Exposed β-strands pose an awkward chemical problem for a binder. Greasy side chains that could be buried lie beside charged ones that need water or a partner, and the backbone at the edge of a sheet has hydrogen-bonding needs of its own. The site considered here, on the divalent-cation tolerance protein CutA from Thermococcus sp., has all these features. Every structure and every effect on binding described below comes from computational prediction, with no laboratory measurement behind it.

The target sequence: MEMILVYTTFPDMETARRIVGELVKKRIIACANLREHDALYIENGDVVEREEIGALIKTEVGKWKELKEEIRRMHPYKTPLLMRIDVDRVNHEYIEWMEKVLG

The starting design, a 74-residue minibinder: MKVEFEDFEDASPENLEIALDLLAEVIEQLLPSPGKPGDENYTVKISSTKDFIILRVYDENGEQVMRRRARLAQ

Folding the sequences together gives this model.
């Protein structure tokens, strides 16, 4: 198994929990860490600040295609951030846990 | 983005989660601007010292652009 992390954002915690919960239930991801943060961006020429939920998803490379398809289907944004983060080494105990969870 | 762990093979699950929480915080700072899409060439190196988890971010030119740390759990 090759572990990957995937980062995405959601507009609120309710949405994040619903979608992440579905992905866990389907065994597409092992888990996700959810964090509130402020996002700053340009809207109509002005800098705006909004709270978002960052999701750091833990899964394996073999789930990447299916994860992309499910996010495209479920995510409320038209063009959601979906950043794949490759990791080189993770402790063996954690990999064994992920293998059990992802089946 | 790539994340490389150095000297971390013996990390407790708690210390690994601290490292991942620090990584999420760094990602929030690297991606706070929607006007900077596709700047995903960063390499993040995560290591530990005696007392700290150290996270360093390098751009595609190999320049260190960010450094953060968190105390190890004991």
């Amino acid at each position: 198994m090759e572990m990957i992390l995937v980062y995405t954002t959601f507009p609120d915690m309710e949405t994040a929990r619903r979608i992440v919960g579905e992905l866990v239930k389907k065994r597409i991801i092992a888990c996700a860490n959810l964090r509130e943060h402020d996002a700053l961006y340009i809207e109509n020429g002005d800098v705006v600040e909004r709270e978002e939920i960052g999701a750091l998803i833990k899964t394996e490379v073999g789930k990447w295609k299916e994860l992309k398809e499910e996010i495209r289907r479920m995510h409320p944004y038209k063009t959601p951030l979906l950043m794949r983060i490759d990791v080189d080494r993770v402790n063996h105990e954690y990999i064994e846990w992920m293998e059990k969870v992802l089946g | 983005m790539k994340v490389e762990f150095e000297d971390f093979e013996d990390a407790s699950p708690e210390n690994l989660e601290i490292a991942l929480d620090l990584l999420a915080e760094v990602i929030e700072q690297l991606l706070p601007s929607p006007g900077k899409p596709g700047d995903e060439n960063y390499t993040v190196k995560i290591s530990s010292t005696k007392d700290f988890i150290i996270l360093r971010v390098y751009d595609e030119n190999g320049e260190q652009v960010m450094r953060r740390r968190a105390r190890l759990a004991q």

The binder's first strand runs along the target from Ile85 to Arg89, while its first helix reaches from the target's Tyr94 past Lys58 to Arg35 and Tyr7. Each variant is built on the parent sequence, the best design so far, and compared with it. Mutations always refer to the binder.

The variant A11L+L16F+L20R+E28V is predicted to bind far worse, and the model cannot place it reliably on the target. In the parent, the binder's Ala11 grazes the target's Asn91, while its Leu16, Leu20 and Glu28 meet the target's Tyr94, Lys58 and Arg35, respectively. Putting arginine beside a lysine and removing a salt bridge both look costly, but the four mutations cannot be judged separately.

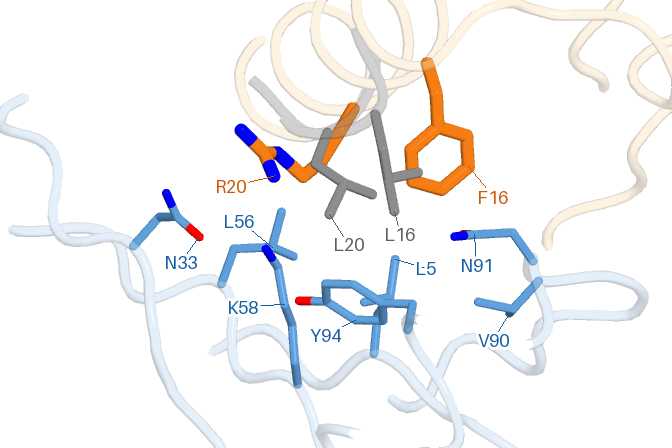
L20R and L16F near the target's Lys58 and Tyr94, with old side chains in gray, new ones in orange and target residues in blue. Throughout, dashed lines are the polar contacts of just the one model drawn; the text follows the consensus of the predictions, so the two can differ.

V3I+F5Q is predicted to weaken binding, leaving no dependable bound structure. Both positions lie on the binder's first strand, where Val3 and Phe5 rest against the target's Val87. Isoleucine adds bulk and glutamine replaces a greasy ring with a polar amide, so either could disturb the fit.

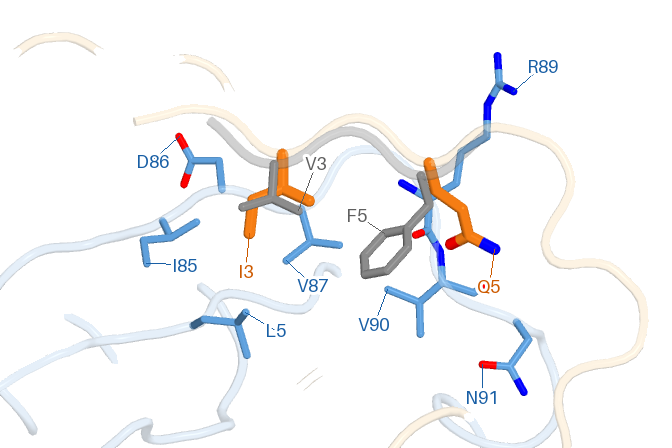
V3I and F5Q beside the target's Ile85, Val87 and Arg89.

With F5Y+S33D, the design is predicted to bind worse, and its placement is uncertain. Tyrosine adds a hydroxyl to the ring that lay on the target's Val87, and aspartate charges a loop position that only brushed the target's Leu40. Either new group might be hard to accommodate.

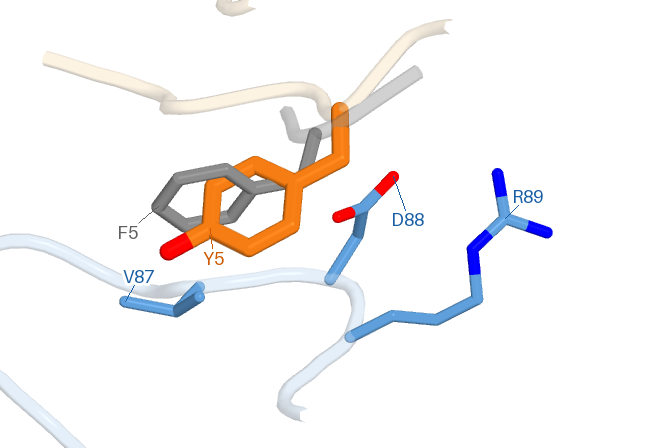
F5Y next to the target's Val87, Asp88 and Arg89.

E28T is predicted to weaken binding, with no trustworthy complex emerging. The binder's Glu28 forms a salt bridge with the target's Arg35 and leans on its His37. Threonine, like the earlier valine, is short, neutral and poorly suited to a helix, so the lost charge pair is a plausible cause, though not the only one.

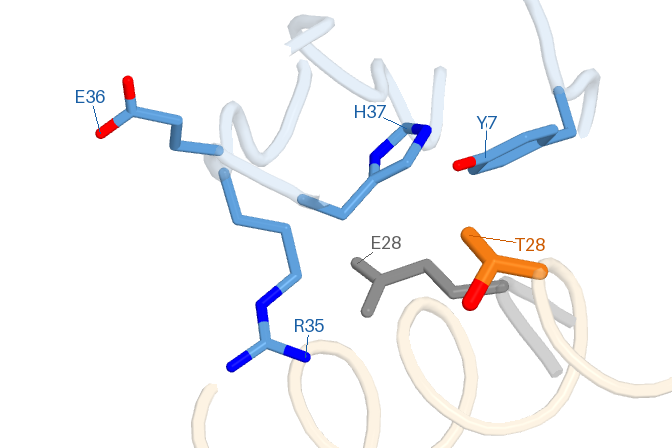
E28T near the target's Arg35 and His37.

E4T+E17Q+I27W+P34E is predicted to bind worse and finds no clear position on the target. It neutralizes the binder's Glu17, which pairs with the target's Lys58, and puts a large ring where the binder's Ile27 fits against the target's Tyr7 and Met83. The other two mutations alter residues touching the target's Asp88 and Tyr41, so the blame cannot be assigned.

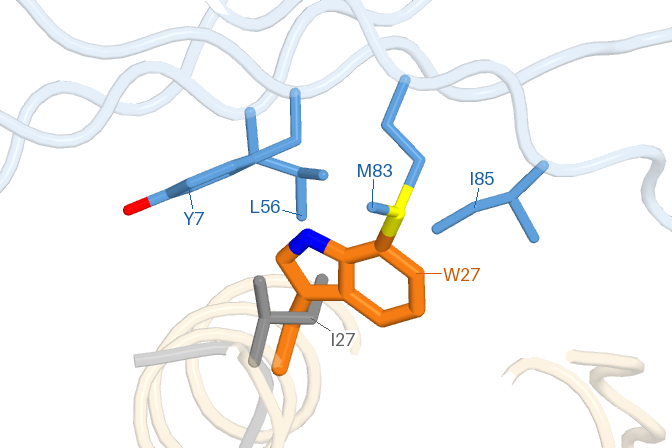
I27W among the target's Tyr7, Leu56, Met83 and Ile85.

L31I leaves predicted binding about the same. Both side chains at this binder loop position rest on the target's Met83, which seems to accept either branching pattern. The parent keeps its leucine.

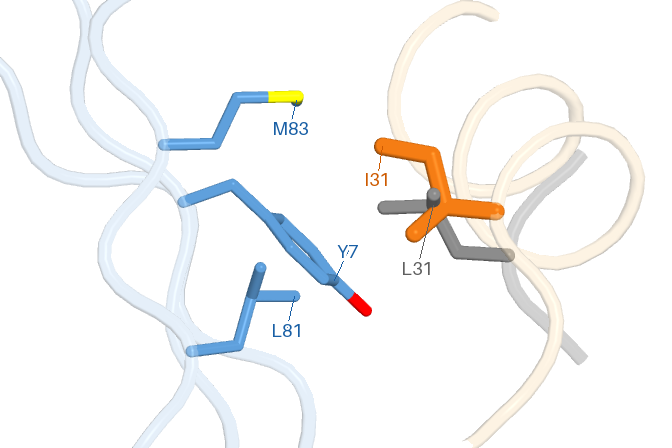
L31I beside the target's Tyr7, Leu81 and Met83.

L20N is predicted to weaken binding, and the docking becomes unreliable. The binder's Leu20 lies against the target's Lys58, whose long stem offers a hydrocarbon surface despite its charged tip. Asparagine is shorter, polar and a weaker helix former, and probably covers that surface poorly.

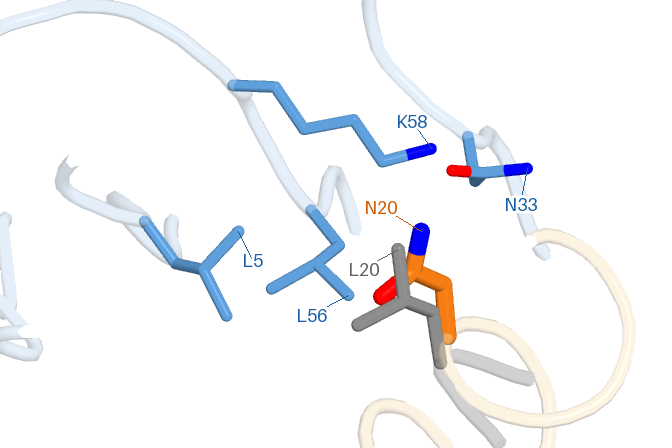
L20N near the target's Leu5, Asn33, Leu56 and Lys58.

F5E+L20F is predicted to bind worse, with no convincing arrangement of the two chains. Glutamate brings a charge to the binder position that covered the target's Val87. Phenylalanine keeps position 20 greasy but may be too broad for the space by the target's Lys58.

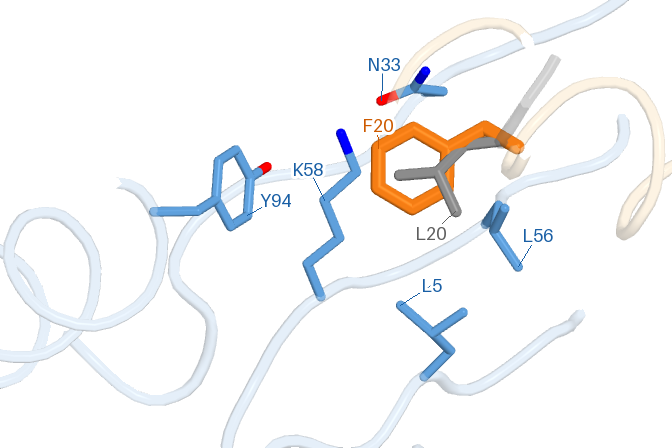
L20F near the target's Leu56, Lys58 and Tyr94.

The combination K2A+F5S+L20F+D21E is predicted to weaken binding and cannot be positioned with confidence. The binder's Lys2 and Asp21 make only glancing contact with the target's Asp86 and Arg35, respectively. Suspicion therefore falls more on the lost ring at position 5 and the added ring at 20, though neither is isolated.

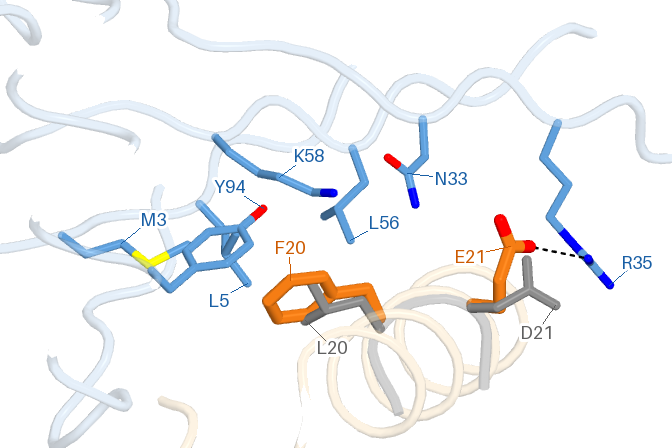
L20F and D21E near the target's Asn33, Arg35 and Lys58.

F5W+E17Y is predicted to bind worse, and its binding mode is unresolved. Tryptophan enlarges the binder's ring over the target's Val87. Tyrosine removes the carboxylate that bridges to the target's Lys58 and hydrogen-bonds to its Asn33 and Tyr94, which could be damaging enough alone.

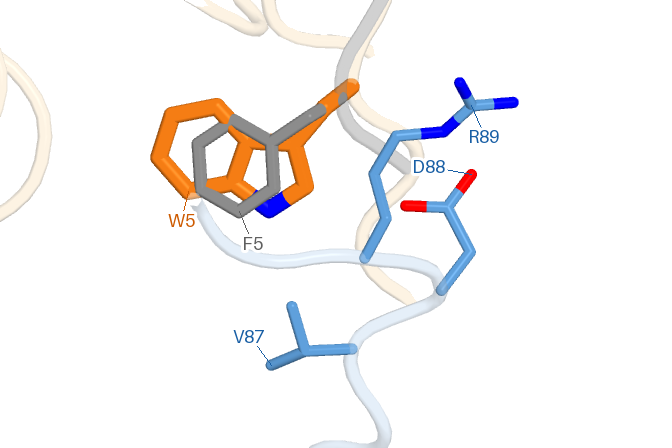
F5W beside the target's Val87, Asp88 and Arg89.

V3M+L16Q+L20I+A24D is predicted to weaken binding, giving no reliable model of the complex. It alters the binder's nonpolar contacts with the target's Ile85, Tyr94 and Lys58 all at once. It also puts a charge where the binder's Ala24 just reaches the target's Arg35 and Leu56, and these effects cannot be untangled.

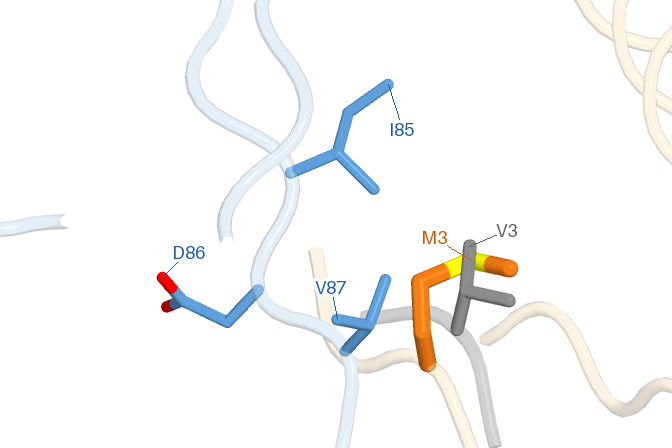
V3M by the target's Ile85, Asp86 and Val87, with the variant laid onto the parent's pose.

V3T is predicted to bind worse, and the model loses confidence in its placement. The binder's Val3 nestles against the target's Ile85 and Val87, while its backbone pairs with the target's Asp86 and Asp88. Threonine has almost the same shape but trades a methyl for a hydroxyl, suggesting that this spot favors a nonpolar group. Whether the larger isoleucine or methionine could fit stays open, since neither appears alone.

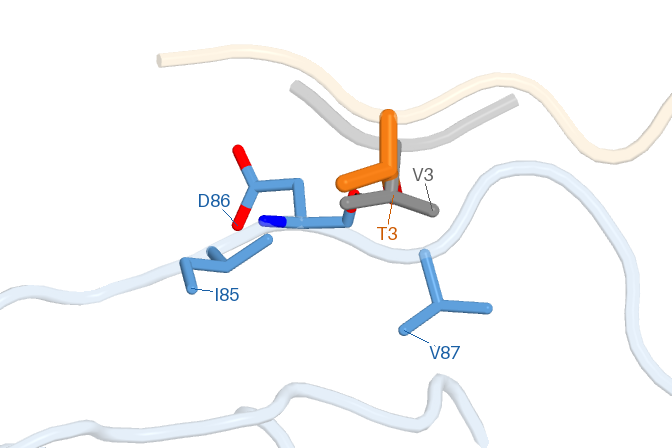
V3T against the target's Ile85, Asp86 and Val87.

E40A makes no appreciable difference to predicted binding. Neither side chain at this binder loop position keeps up a contact with the target, and the parent is unchanged.

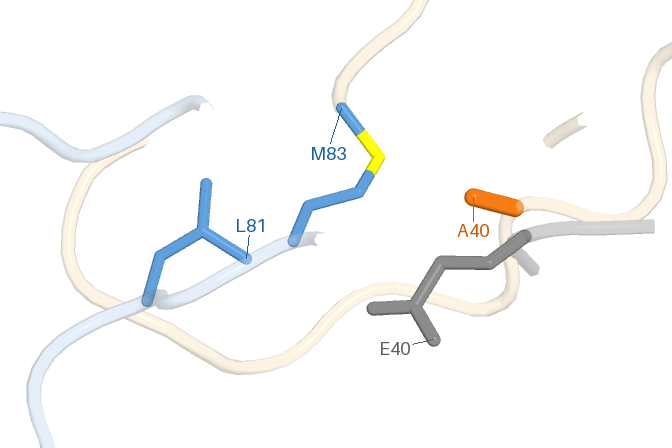
E40A with the target's Leu81 and Met83.

E17Q is predicted to weaken binding, leaving the bound orientation in doubt. Glutamine has the reach of the binder's Glu17 and can still hydrogen-bond, but it cannot form the salt bridge with the target's Lys58. The charge seems to matter, which also fits the earlier variant with tyrosine here.

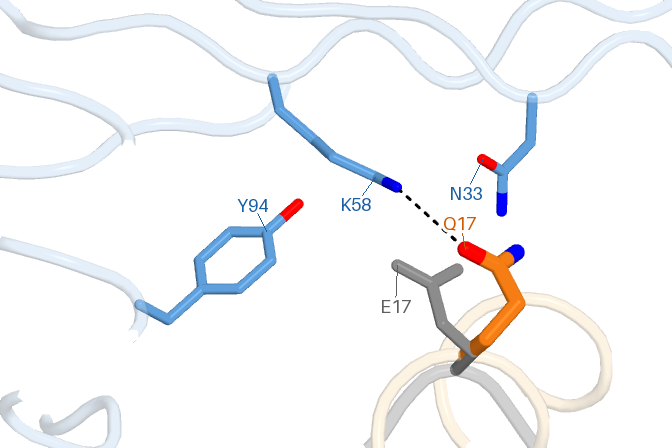
E17Q near the target's Asn33, Lys58 and Tyr94.

P13F+A24H is predicted to bind far better and becomes the parent sequence. The binder's Pro13 had no lasting contact, whereas Phe13 settles against the target's Tyr94 and Trp97 and gains a backbone hydrogen bond involving its Glu93. Where Ala24 hardly reached the surface, the binder's His24 fits among the target's Tyr7, Arg35, Ala55 and Leu56 and hydrogen-bonds to the backbone of its Gly54.

Both rings appear to fill unused space, with histidine suiting a partly polar hollow, though their separate contributions are unknown. Elsewhere, the binder's Phe5 gains contact with the target's Val90, and its Glu17 loses the hydrogen bond to the target's Asn33.

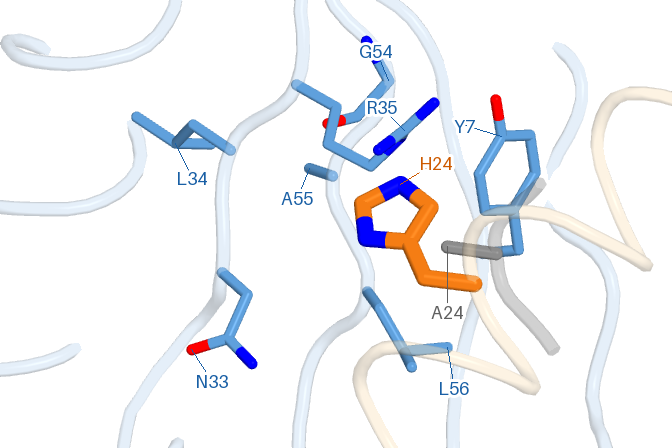
A24H among the target's Tyr7, Arg35, Gly54, Ala55 and Leu56.

L16M is predicted to strengthen binding and is carried forward. The binder's Leu16 touched the target's Asn91 and Tyr94, and Met16 keeps both while also reaching its Val90. A flexible, nonpolar chain probably follows this surface better than branched leucine, and it avoids the bulk of phenylalanine and the polarity of glutamine, tried earlier alongside other mutations. The binder's Leu20 now meets the target's Tyr94 as well.

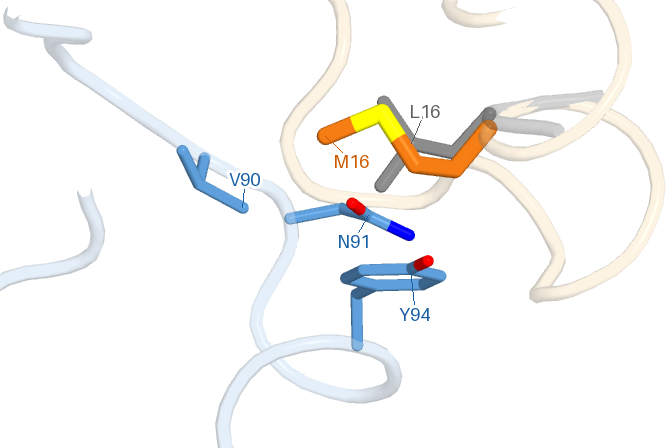
L16M against the target's Val90, Asn91 and Tyr94.

K2R+F8M is predicted to bind about as well as the parent and is not kept. Before and after, binder positions 2 and 8 only skim the target's Asp86 and Asn91, respectively. Small shifts elsewhere, including the loss of the bond between the binder's Phe13 and the target's Glu93, have little net effect.

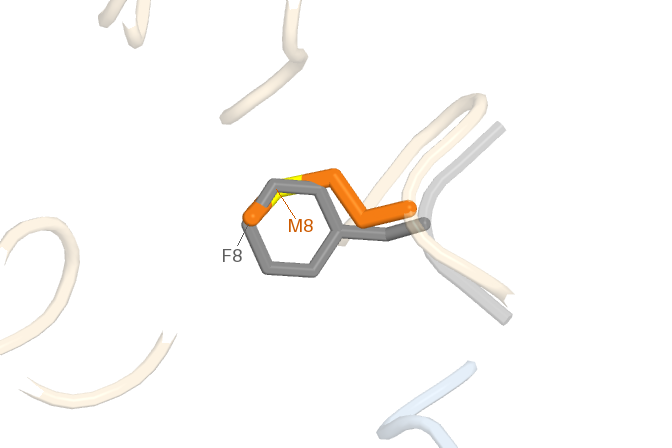
F8M, with no target residue close enough to be drawn.

K2R+E4V+E9D+G38P is predicted to bind better, and all four mutations enter the parent sequence. The binder's Glu4 sat close to the like-charged target residue Asp88, and Val4 replaces that likely repulsion with direct packing from a good strand former. The binder's Pro38 meets the target's Met83 where glycine had no stable contact, and the neighboring Pro37 now reaches the target's Leu81, perhaps because the loop is stiffer.

Against this, the binder's Asp9 gives up the salt bridge that Glu9 made with the target's Arg89, and Arg2 remains peripheral. The gain belongs to the set, and some members may contribute nothing.

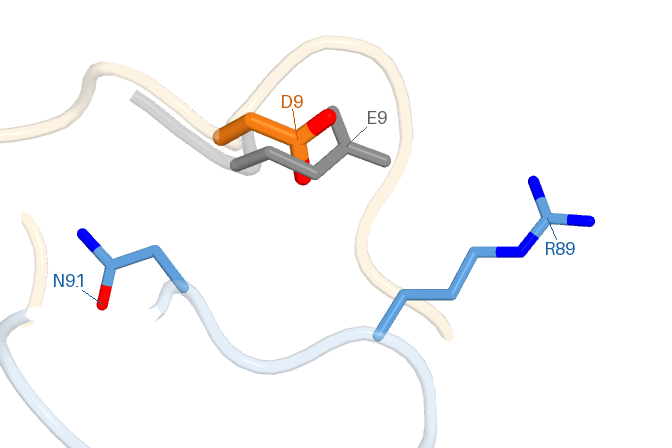
E9D near the target's Arg89 and Asn91.

F5R+P37T is predicted to bind far worse, so the parent stands. The binder's Phe5 covered the target's Val87, Arg89 and Val90, but Arg5 loses both valines and lies against Arg89, a like charge. The binder's Thr37 lets go of the target's Leu81, and its His24 loses the hydrogen bond to the target's Gly54. The lost ring is a likely culprit, although the loop mutation may share the blame.

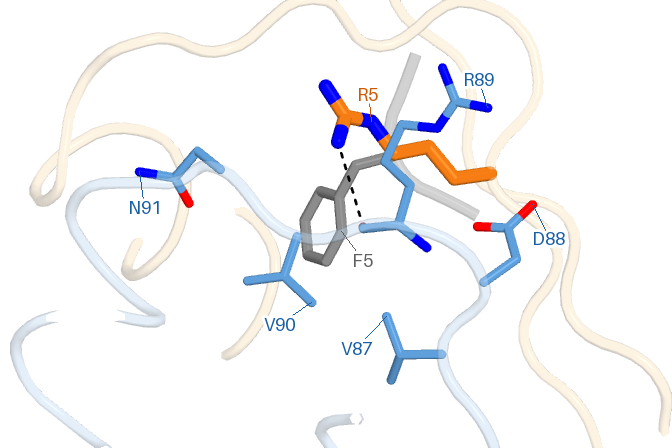
F5R beside the target's Val87, Arg89 and Val90.

The best design overall carries K2R+E4V+E9D+P13F+L16M+A24H+G38P. It has a confidently modelled interface and is predicted to bind far better than the starting design.

Its sequence: MRVVFEDFDDASFENMEIALDLLHEVIEQLLPSPGKPPDENYTVKISSTKDFIILRVYDENGEQVMRRRARLAQ

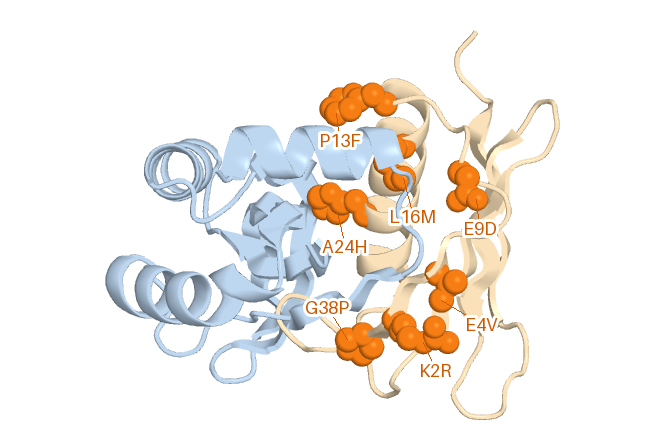
The final complex, with the target in pale blue, the binder in pale orange and side chains that differ from the start as orange spheres.

The predictions favor a binder that pairs a strand with the target's backbone at Asp86 and Asp88 and covers its Ile85, Val87 and Val90 with nonpolar side chains. Valine suits binder position 3, and a neutral residue seems preferable at 4. Every variant replacing the binder's Phe5 is predicted to bind worse, though each also carries other mutations.

Along the binder's helix, the predictions favor an aromatic ring at 13 against the target's Tyr94 and Trp97, methionine at 16 and leucine at 20. Histidine at 24 fills the hollow by the target's Tyr7 and Leu56, and glutamates at 17 and 28 answer its Lys58 and Arg35. Binder prolines at 37 and 38 add loop contacts with the target's Leu81 and Met83. The changes to avoid, by these predictions, are neutralizing either of those glutamates, making position 3 or 20 polar and, more tentatively, setting like charges side by side across the interface.